# Fitting a minibinder to a tetratricopeptide repeat protein

The site posed a problem of mixed chemistry: aromatic and aliphatic side chains lay among charged and amide groups on a largely helical surface. A binder had to cover greasy patches without stranding polar groups away from water. The target was a tetratricopeptide repeat protein from Gammaproteobacteria, and the binder was a 64-residue minibinder.

Target sequence: MSISTRTMLRLSLVGLLFLGACASSDGARKGAGSAQTMTRENAIRDVRVDTDEQEVAQLWDAAERARRENNDSVALRILYEALEIDPQSPILWSRSAEIQLDNEQPAQAENFAMRSNSFAKDNRALLHRNWMIIEHARNQRGDLLGVRSAHKKVQEYQAR

Starting binder: MDSERLEEMADYLERIDRANGGDDPKNQPDPGAMRVDLRLRFPDASSEEIQAGVELMLRRRAAR

Predicted starting complex, target first:
């Protein structure tokens, strides 16, 4: 069984380490669920960002439900809707990249992961996840030199 | 709707498509992602202009 999909699921489980960025800012759930029980982290955000974040968090949760139901095309449409609200969200771009890699669209997966990197600032966990996506995408395309250069970036961000 | 603006949108999307290996027919562009790309680059564009830019790019690609 050729398993780029299973490899991505493993990467998503390593994303339990969370790219904890996804989980700590688990925007769909934490933004929506935690808004009623206000935490210190939620209180730091300005009001305009909170409103957009709440809407994006609801879309994130809906996309995750669609993914669990194996409706990847629906999940992508929902993520694109979220991106039209927050087009510079590195988390939304990274999740979209993961889905594209699972759907054997490596050029799109690489583009989306690179887009996520351009917005990720110093989020090392997300950068690490994105470079793993890029490495796998380049491998699917047969870009062997690109795979080696991506692997060096994976190692760079894994160290911390 | 300004046709020069639409040509600029399609040119921009085509550059992204070629950078993503668009010469390979297996690397089909995603219309949803193209709308987001145009929203980023042309933040004042209307939804109609953005959709028209996507459609123009797809017509150009189909003619290649």
């Amino acid at each position: 069984m050729s398993i780029s999909t299973r490899t991505m699921l493993r990467l998503s489980l390593v994303g339990l380490l969370f790219l904890g960025a996804c989980a700590s800012s688990d925007g769909a759930r934490k933004g929506a669920g935690s808004a009623q029980t206000m935490t210190r982290e939620n209180a730091i955000r300005d009001v305009r960002v909170d409103t957009d974040e709440q809407e994006v968090a609801q879309l994130w949760d809906a996309a995750e439900r669609a993914r669990r139901e194996n409706n990847d095309s629906v999940a992508l449409r929902i993520l694109y809707e979220a991106l039209e609200i927050d087009p510079q969200s590195p988390i939304l771009w990274s999740r979209s990249a993961e889905i594209q890699l699972d759907n054997e669209q490596p050029a799109q997966a690489e583009n989306f992961a690179m887009r996520s990197n351009s917005f990720a600032k110093d989020n090392r966990a997300l950068l690490h996840r994105n470079w793993m996506i890029i490495e796998h995408a380049r491998n699917q395309r047969g870009d062997l030199l690109g795979v080696r250069s991506a692997h060096k970036k994976v190692q760079e961000y894994q160290a911390r | 709707m300004d046709s020069e603006r639409l040509e600029e949108m399609a040119d921009y999307l085509e550059r992204i498509d070629r950078a993503n290996g668009g010469d390979d027919p297996k690397n089909q562009p995603d219309p949803g992602a193209m709308r987001v790309d145009l929203r980023l680059r042309f933040p004042d564009a209307s939804s109609e202009e953005i959709q028209a830019g996507v459609e123009l790019m797809l017509r150009r690609r189909a003619a290649r």

All structures and binding outcomes here were computed, not measured.

## 1. Asp37 to Glu

Asp37, in the binder's second helix, formed a salt bridge with target Arg115. Tighter binding was computed for Asp37 to Glu, and the candidate became the running best. Glu37 kept the bridge and added a hydrogen bond to target Asn111, probably through its longer reach. Binder Tyr12 also gained a hydrogen bond to Arg115, and binder Leu40 met target Trp93.

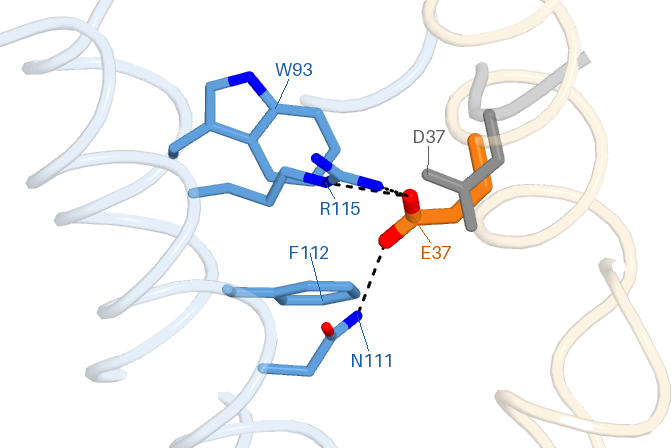
Asp37 to Glu, with the old side chain gray, the new one orange, and target Trp93, Asn111, Phe112 and Arg115 blue. Here and below, any dashes link polar atoms that lie close in one sampled model; a bond that most other predictions lack is treated as absent in the text.

## 2. Asn20 to Gln

Asn20, in the binder's first helix, lay against target Ala107 and Gln108 and hydrogen-bonded to the latter's backbone. With Gln in place, the target was predicted to be engaged better than by the running best, and the substitution was kept. Gln20 rested on target Asn111, perhaps an easier fit for the longer amide. Binder Asp30 gained a hydrogen bond to target Gln100.

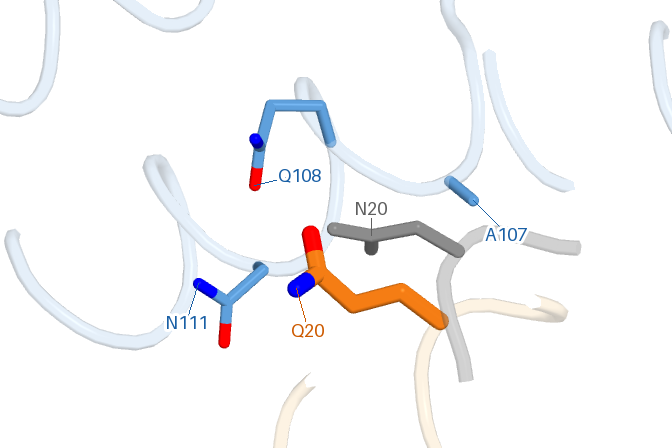
Asn20 to Gln beside target Ala107, Gln108 and Asn111.

## 3. Leu40 to Gly

Leu40, in the binder's second helix, nestled against target Pro87, Arg115 and Phe119. When it became Gly, predicted binding went down sharply, so Leu stayed. Gly40 held no lasting contact, which suggested that the lost nonpolar packing mattered. Glycine may also have loosened the helix.

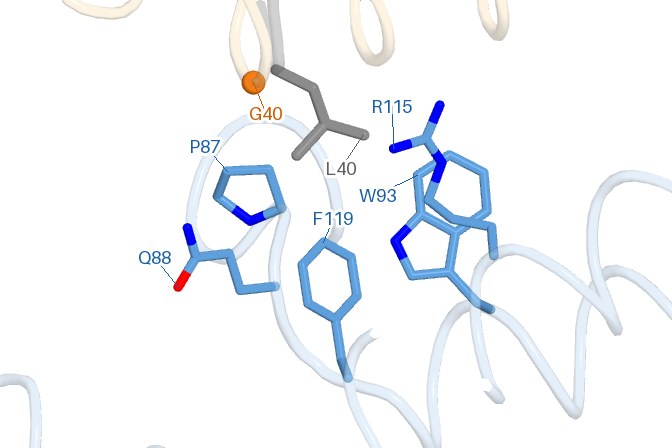
Leu40 to Gly beside target Pro87, Arg115 and Phe119.

## 4. Arg35 to Lys, Arg39 to Lys and Leu40 to Tyr

Binder Arg35 and Arg39 both formed salt bridges with target Glu84, while Leu40 touched target Pro87, Arg115 and Phe119. In this binder, the three substitutions greatly reduced modelled binding and were dropped. Neither lysine kept its bridge, and Tyr40 retained Arg115 and Phe119 but lost Pro87. Their separate costs could not be distinguished.

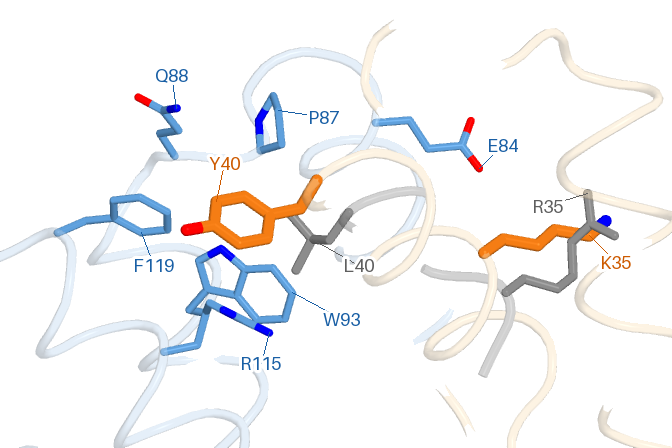
Leu40 to Tyr and Arg35 to Lys near target Glu84, Pro87, Arg115 and Phe119.

## 5. Asn27 to Gln

Asn27, in a binder loop, had no persistent target partner. Essentially unaltered binding was computed for Asn27 to Gln, which was not kept. Gln27 only grazed target Gln105 and Ala107, apparently too lightly to matter.

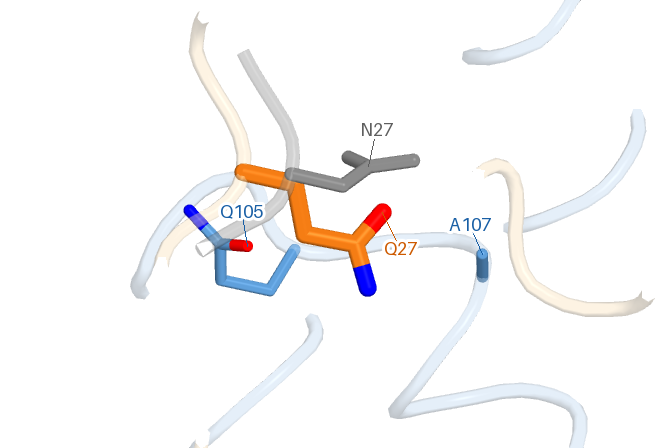
Asn27 to Gln beside target Gln105 and Ala107.

## 6. Val36 to Trp

Val36, in the binder's second helix, sat against target Tyr80, Leu83 and Trp93. With Trp in place, modelled engagement was far worse than for the running best, and Val stayed. The candidate could not be placed reliably on the target, so its contacts were unknown. The indole was plausibly too large for the space.

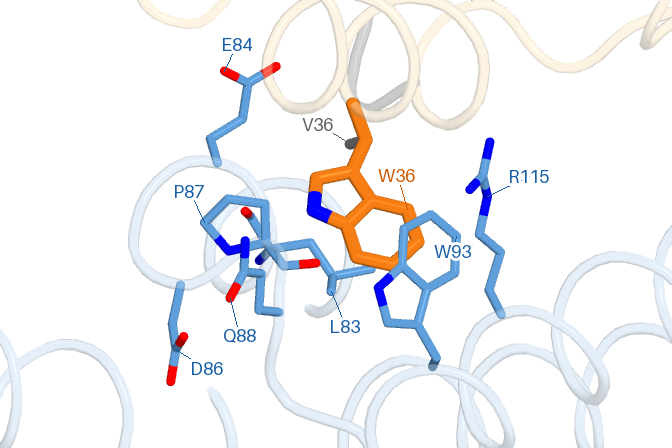
Val36 to Trp, overlaid on the earlier pose, near target Leu83, Glu84 and Trp93.

## 7. Asp30 to Tyr

Binder loop residue Asp30 leaned on target Tyr80 and hydrogen-bonded to both it and target Gln100. On changing it to Tyr, predicted binding fell steeply, and the candidate was discarded. No trustworthy bound arrangement emerged. A bulky ring may have been unable to replace the small carboxylate.

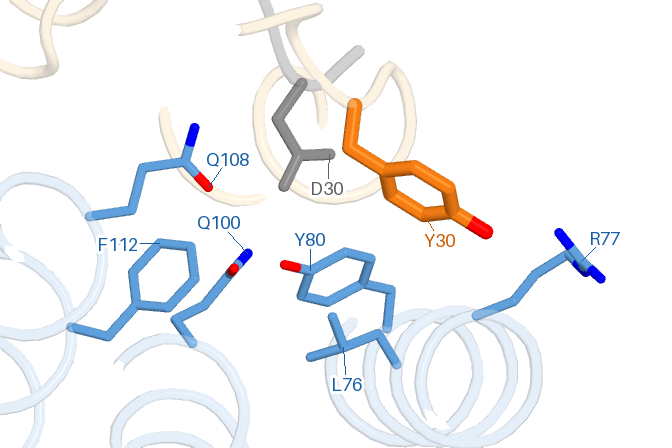
Asp30 to Tyr near target Arg77, Tyr80 and Gln100.

## 8. Asp30 to Pro

This candidate also replaced binder Asp30, the partner of target Tyr80 and Gln100. Pro strongly reduced computed binding, so Asp remained. Pro30 still touched Tyr80 but made neither hydrogen bond, and binder Ala33 lost target Phe112. Both replacements suggested that a small polar group suited this loop position.

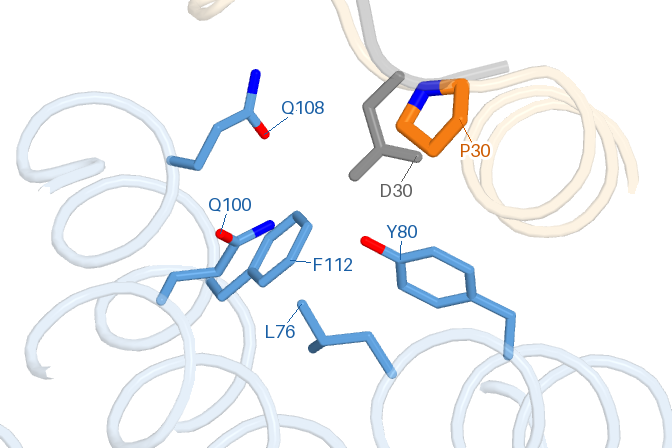
Asp30 to Pro near target Tyr80, Gln100 and Phe112.

## 9. Ala33 to Leu

Ala33, in the binder's second helix, touched target Phe112. The computation gave tighter binding for Ala33 to Leu, which was carried forward. Leu33 spanned target Tyr80, Trp93 and Phe112. The binder shifted, losing the hydrogen bonds from its Tyr12 and Asp30, but fuller coverage of the aromatic patch apparently outweighed them.

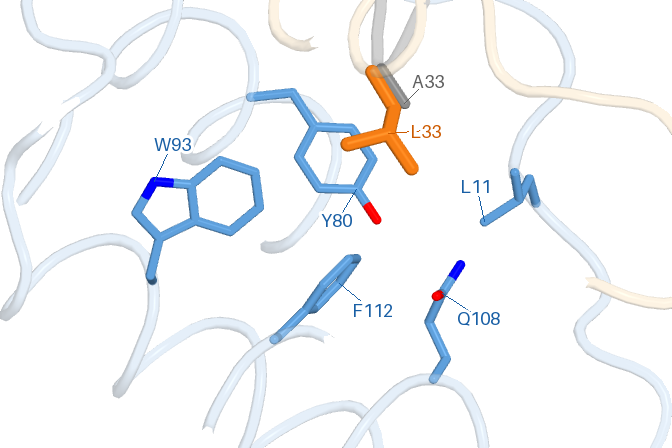
Ala33 to Leu, with the old binder overlaid on the new pose, near target Tyr80, Trp93 and Phe112.

## 10. Ile16 to Arg

Ile16, in the binder's first helix, made no consistent target contact. With Arg there, the target was predicted to be engaged about as well as by the running best, and Ile stayed. The binder moved, and Arg16 hydrogen-bonded to target Asn111 while approaching target Arg115. Charge repulsion may have cancelled the gain.

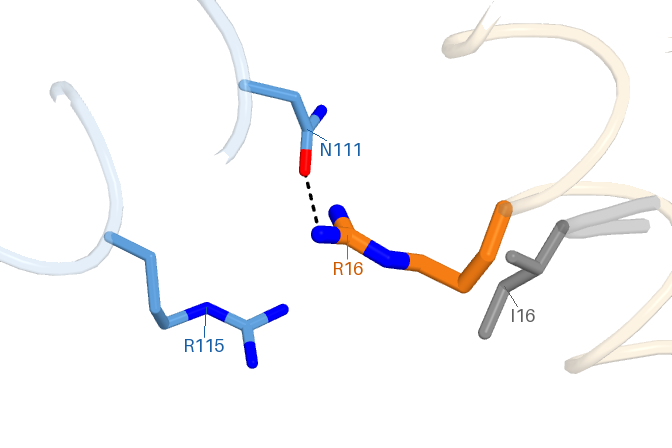
Ile16 to Arg beside target Asn111 and Arg115.

## 11. Leu40 to Gly

In the binder now carrying Leu33, Leu40 still contacted target Pro87, Arg115 and Phe119. When Gly replaced it, expected binding dropped sharply, and the running best stood. The binder shifted and Gly40 merely brushed Pro87. Better packing at position 33 evidently could not compensate.

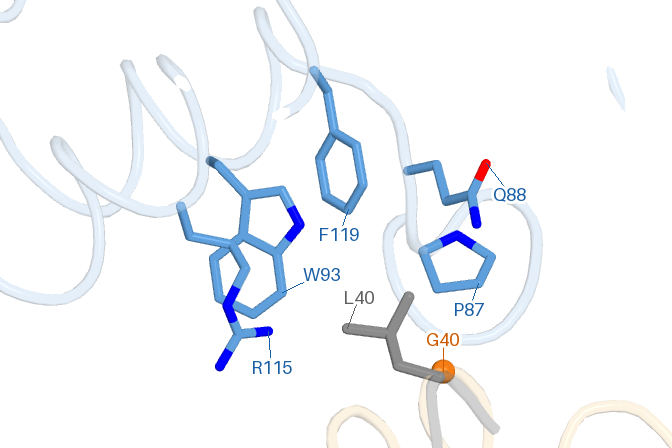
Leu40 to Gly near target Pro87, Trp93, Arg115 and Phe119.

## 12. Gln28 to Arg

Binder loop residue Gln28 lacked a stable target contact. In this binder, Gln28 to Arg did not appreciably alter predicted binding and was left out. Arg28 found no partner either, consistent with a position outside the interface.

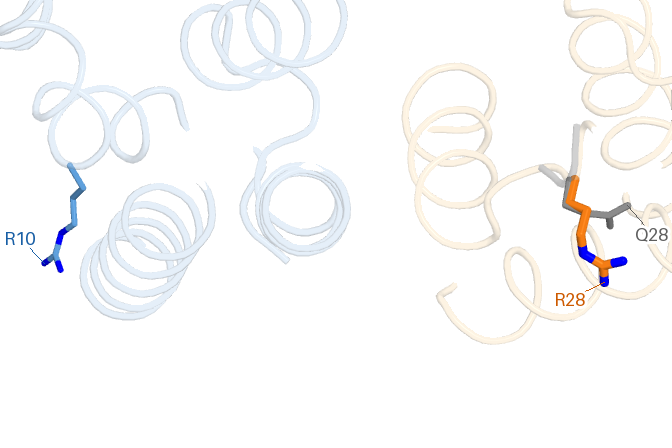
Gln28 to Arg, shown with target Arg10.

## 13. Leu40 to Arg

Binder Leu40 lay among target Pro87, Arg115 and Phe119. Much weaker binding was computed for Leu40 to Arg, which was rejected. Arg40 touched Pro87 and Arg115 but lost Phe119. The missing aromatic contact and the positive charge beside Arg115 probably both contributed.

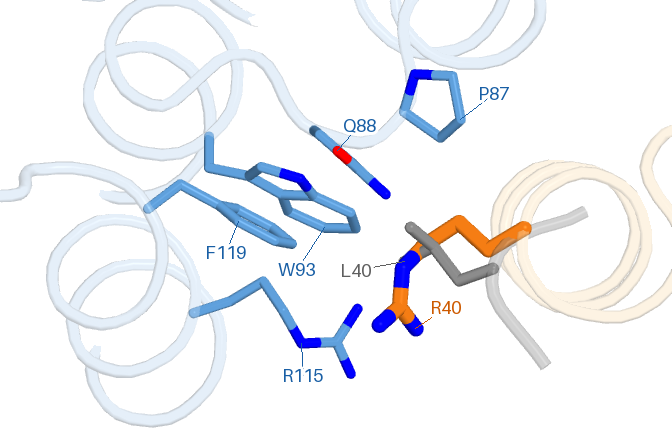
Leu40 to Arg beside target Pro87, Arg115 and Phe119.

## 14. Gly32 to Asp

Gly32, in the binder's second helix, skimmed target Tyr80 and Glu84. With Asp in place, predicted engagement was worse than for the running best, so Gly stayed. Asp32 met Tyr80, and both it and binder Asp30 formed salt bridges with target Arg77, while binder Arg39 lost Glu84. These contacts did not readily explain the decline.

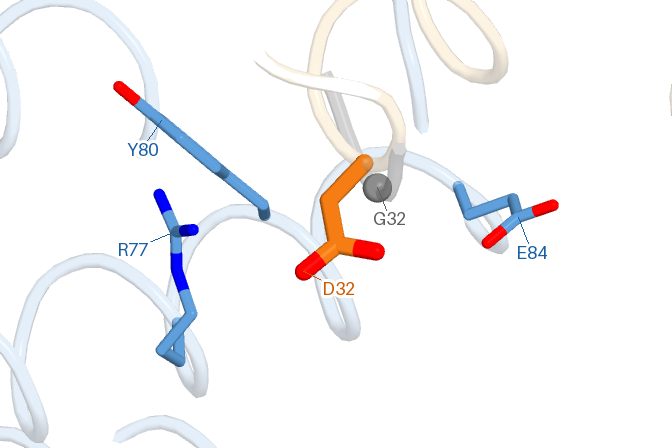
Gly32 to Asp beside target Arg77, Tyr80 and Glu84.

## 15. Asp24 to Trp, Arg39 to His and Leu40 to Tyr

Binder loop residue Asp24 had no regular partner, Arg39 rested on target Glu84, and Leu40 on target Pro87, Arg115 and Phe119. When all three were substituted, modelled binding went far down, and none was kept. Trp24 found no partner, His39 grazed Pro87, and Tyr40 again missed it. The binder shifted, and its Leu33 lost target Trp93. Tyr40, shared with candidate 4, was suspect but never tested alone.

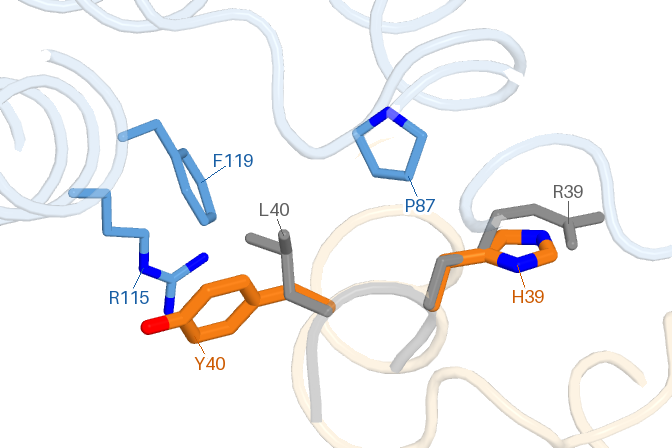
Leu40 to Tyr and Arg39 to His, with the old binder overlaid on the new pose, near target Pro87, Arg115 and Phe119.

## 16. Gln20 to Tyr, Gly32 to Ala and Val36 to Ile

Binder Gln20 hydrogen-bonded to target Gln108, Gly32 skimmed target Tyr80 and Glu84, and Val36 contacted target Leu83, Glu84 and Trp93. Together the substitutions boosted predicted binding, giving a new running best.

In a shifted pose, Tyr20 lay across target Gln108, Asn111 and Phe112, Ile36 added Tyr80, and Ala32 remained peripheral. Binder Ala19 and Asn27 gained backbone hydrogen bonds to Asn111 and Gln108 respectively, and binder Asp30 paired with target Arg77. Broader packing and a steadier helix were plausible reasons, though no substitution could be credited alone.

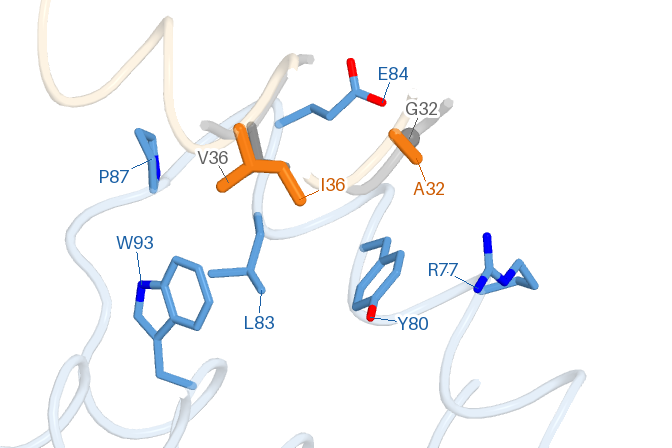
Val36 to Ile and Gly32 to Ala near target Tyr80, Leu83, Glu84 and Trp93.

## 17. Leu33 to Trp

Binder Leu33 covered target Tyr80, Trp93 and Phe112. Far weaker binding was computed for Leu33 to Trp, and Leu was retained. Trp33 traded Tyr80 for target Asn111, while binder Tyr20 lost its packing against target Gln108 and Phe112. The large ring probably crowded a space that leucine filled and alanine had left partly empty.

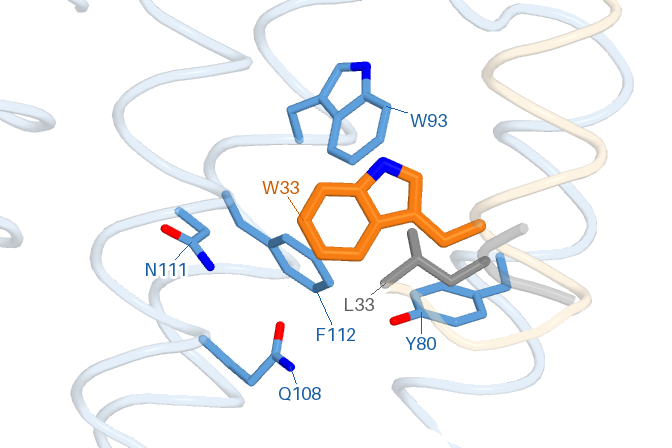
Leu33 to Trp near target Tyr80, Trp93, Asn111 and Phe112.

## What the predictions favored

Candidate 16 was the best overall, with a confidently modelled interface and far better predicted binding than the start. It carried Tyr20, Ala32, Leu33, Ile36 and Glu37.

Final binder: MDSERLEEMADYLERIDRAYGGDDPKNQPDPALMRIELRLRFPDASSEEIQAGVELMLRRRAAR

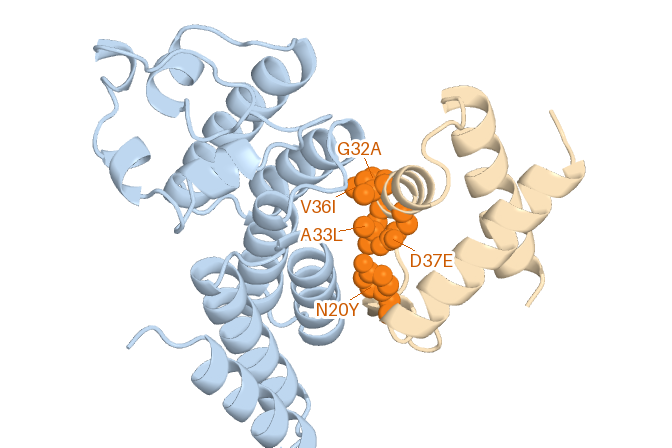
The final complex, with the target pale blue, the binder pale orange, and side chains that differ from the start as orange spheres.

The predictions favored medium-sized aliphatic side chains along the binder's second helix: Leu33 against target Tyr80, Trp93 and Phe112, Ile or Val at 36 against target Leu83 and Trp93, and Leu40 against target Pro87, Arg115 and Phe119. Complementary charges flanked this strip, with binder Asp30, Arg35 and Glu37 meeting target Arg77, Glu84 and Arg115 respectively. Binder position 20 favored something larger than Asn, with Tyr supported only in combination.

Single substitutions at binder positions 16, 27 and 28 offered little. The predictions argued against Trp at 33 or 36, Gly or Arg at 40, Tyr or Pro at 30, and Asp at 32.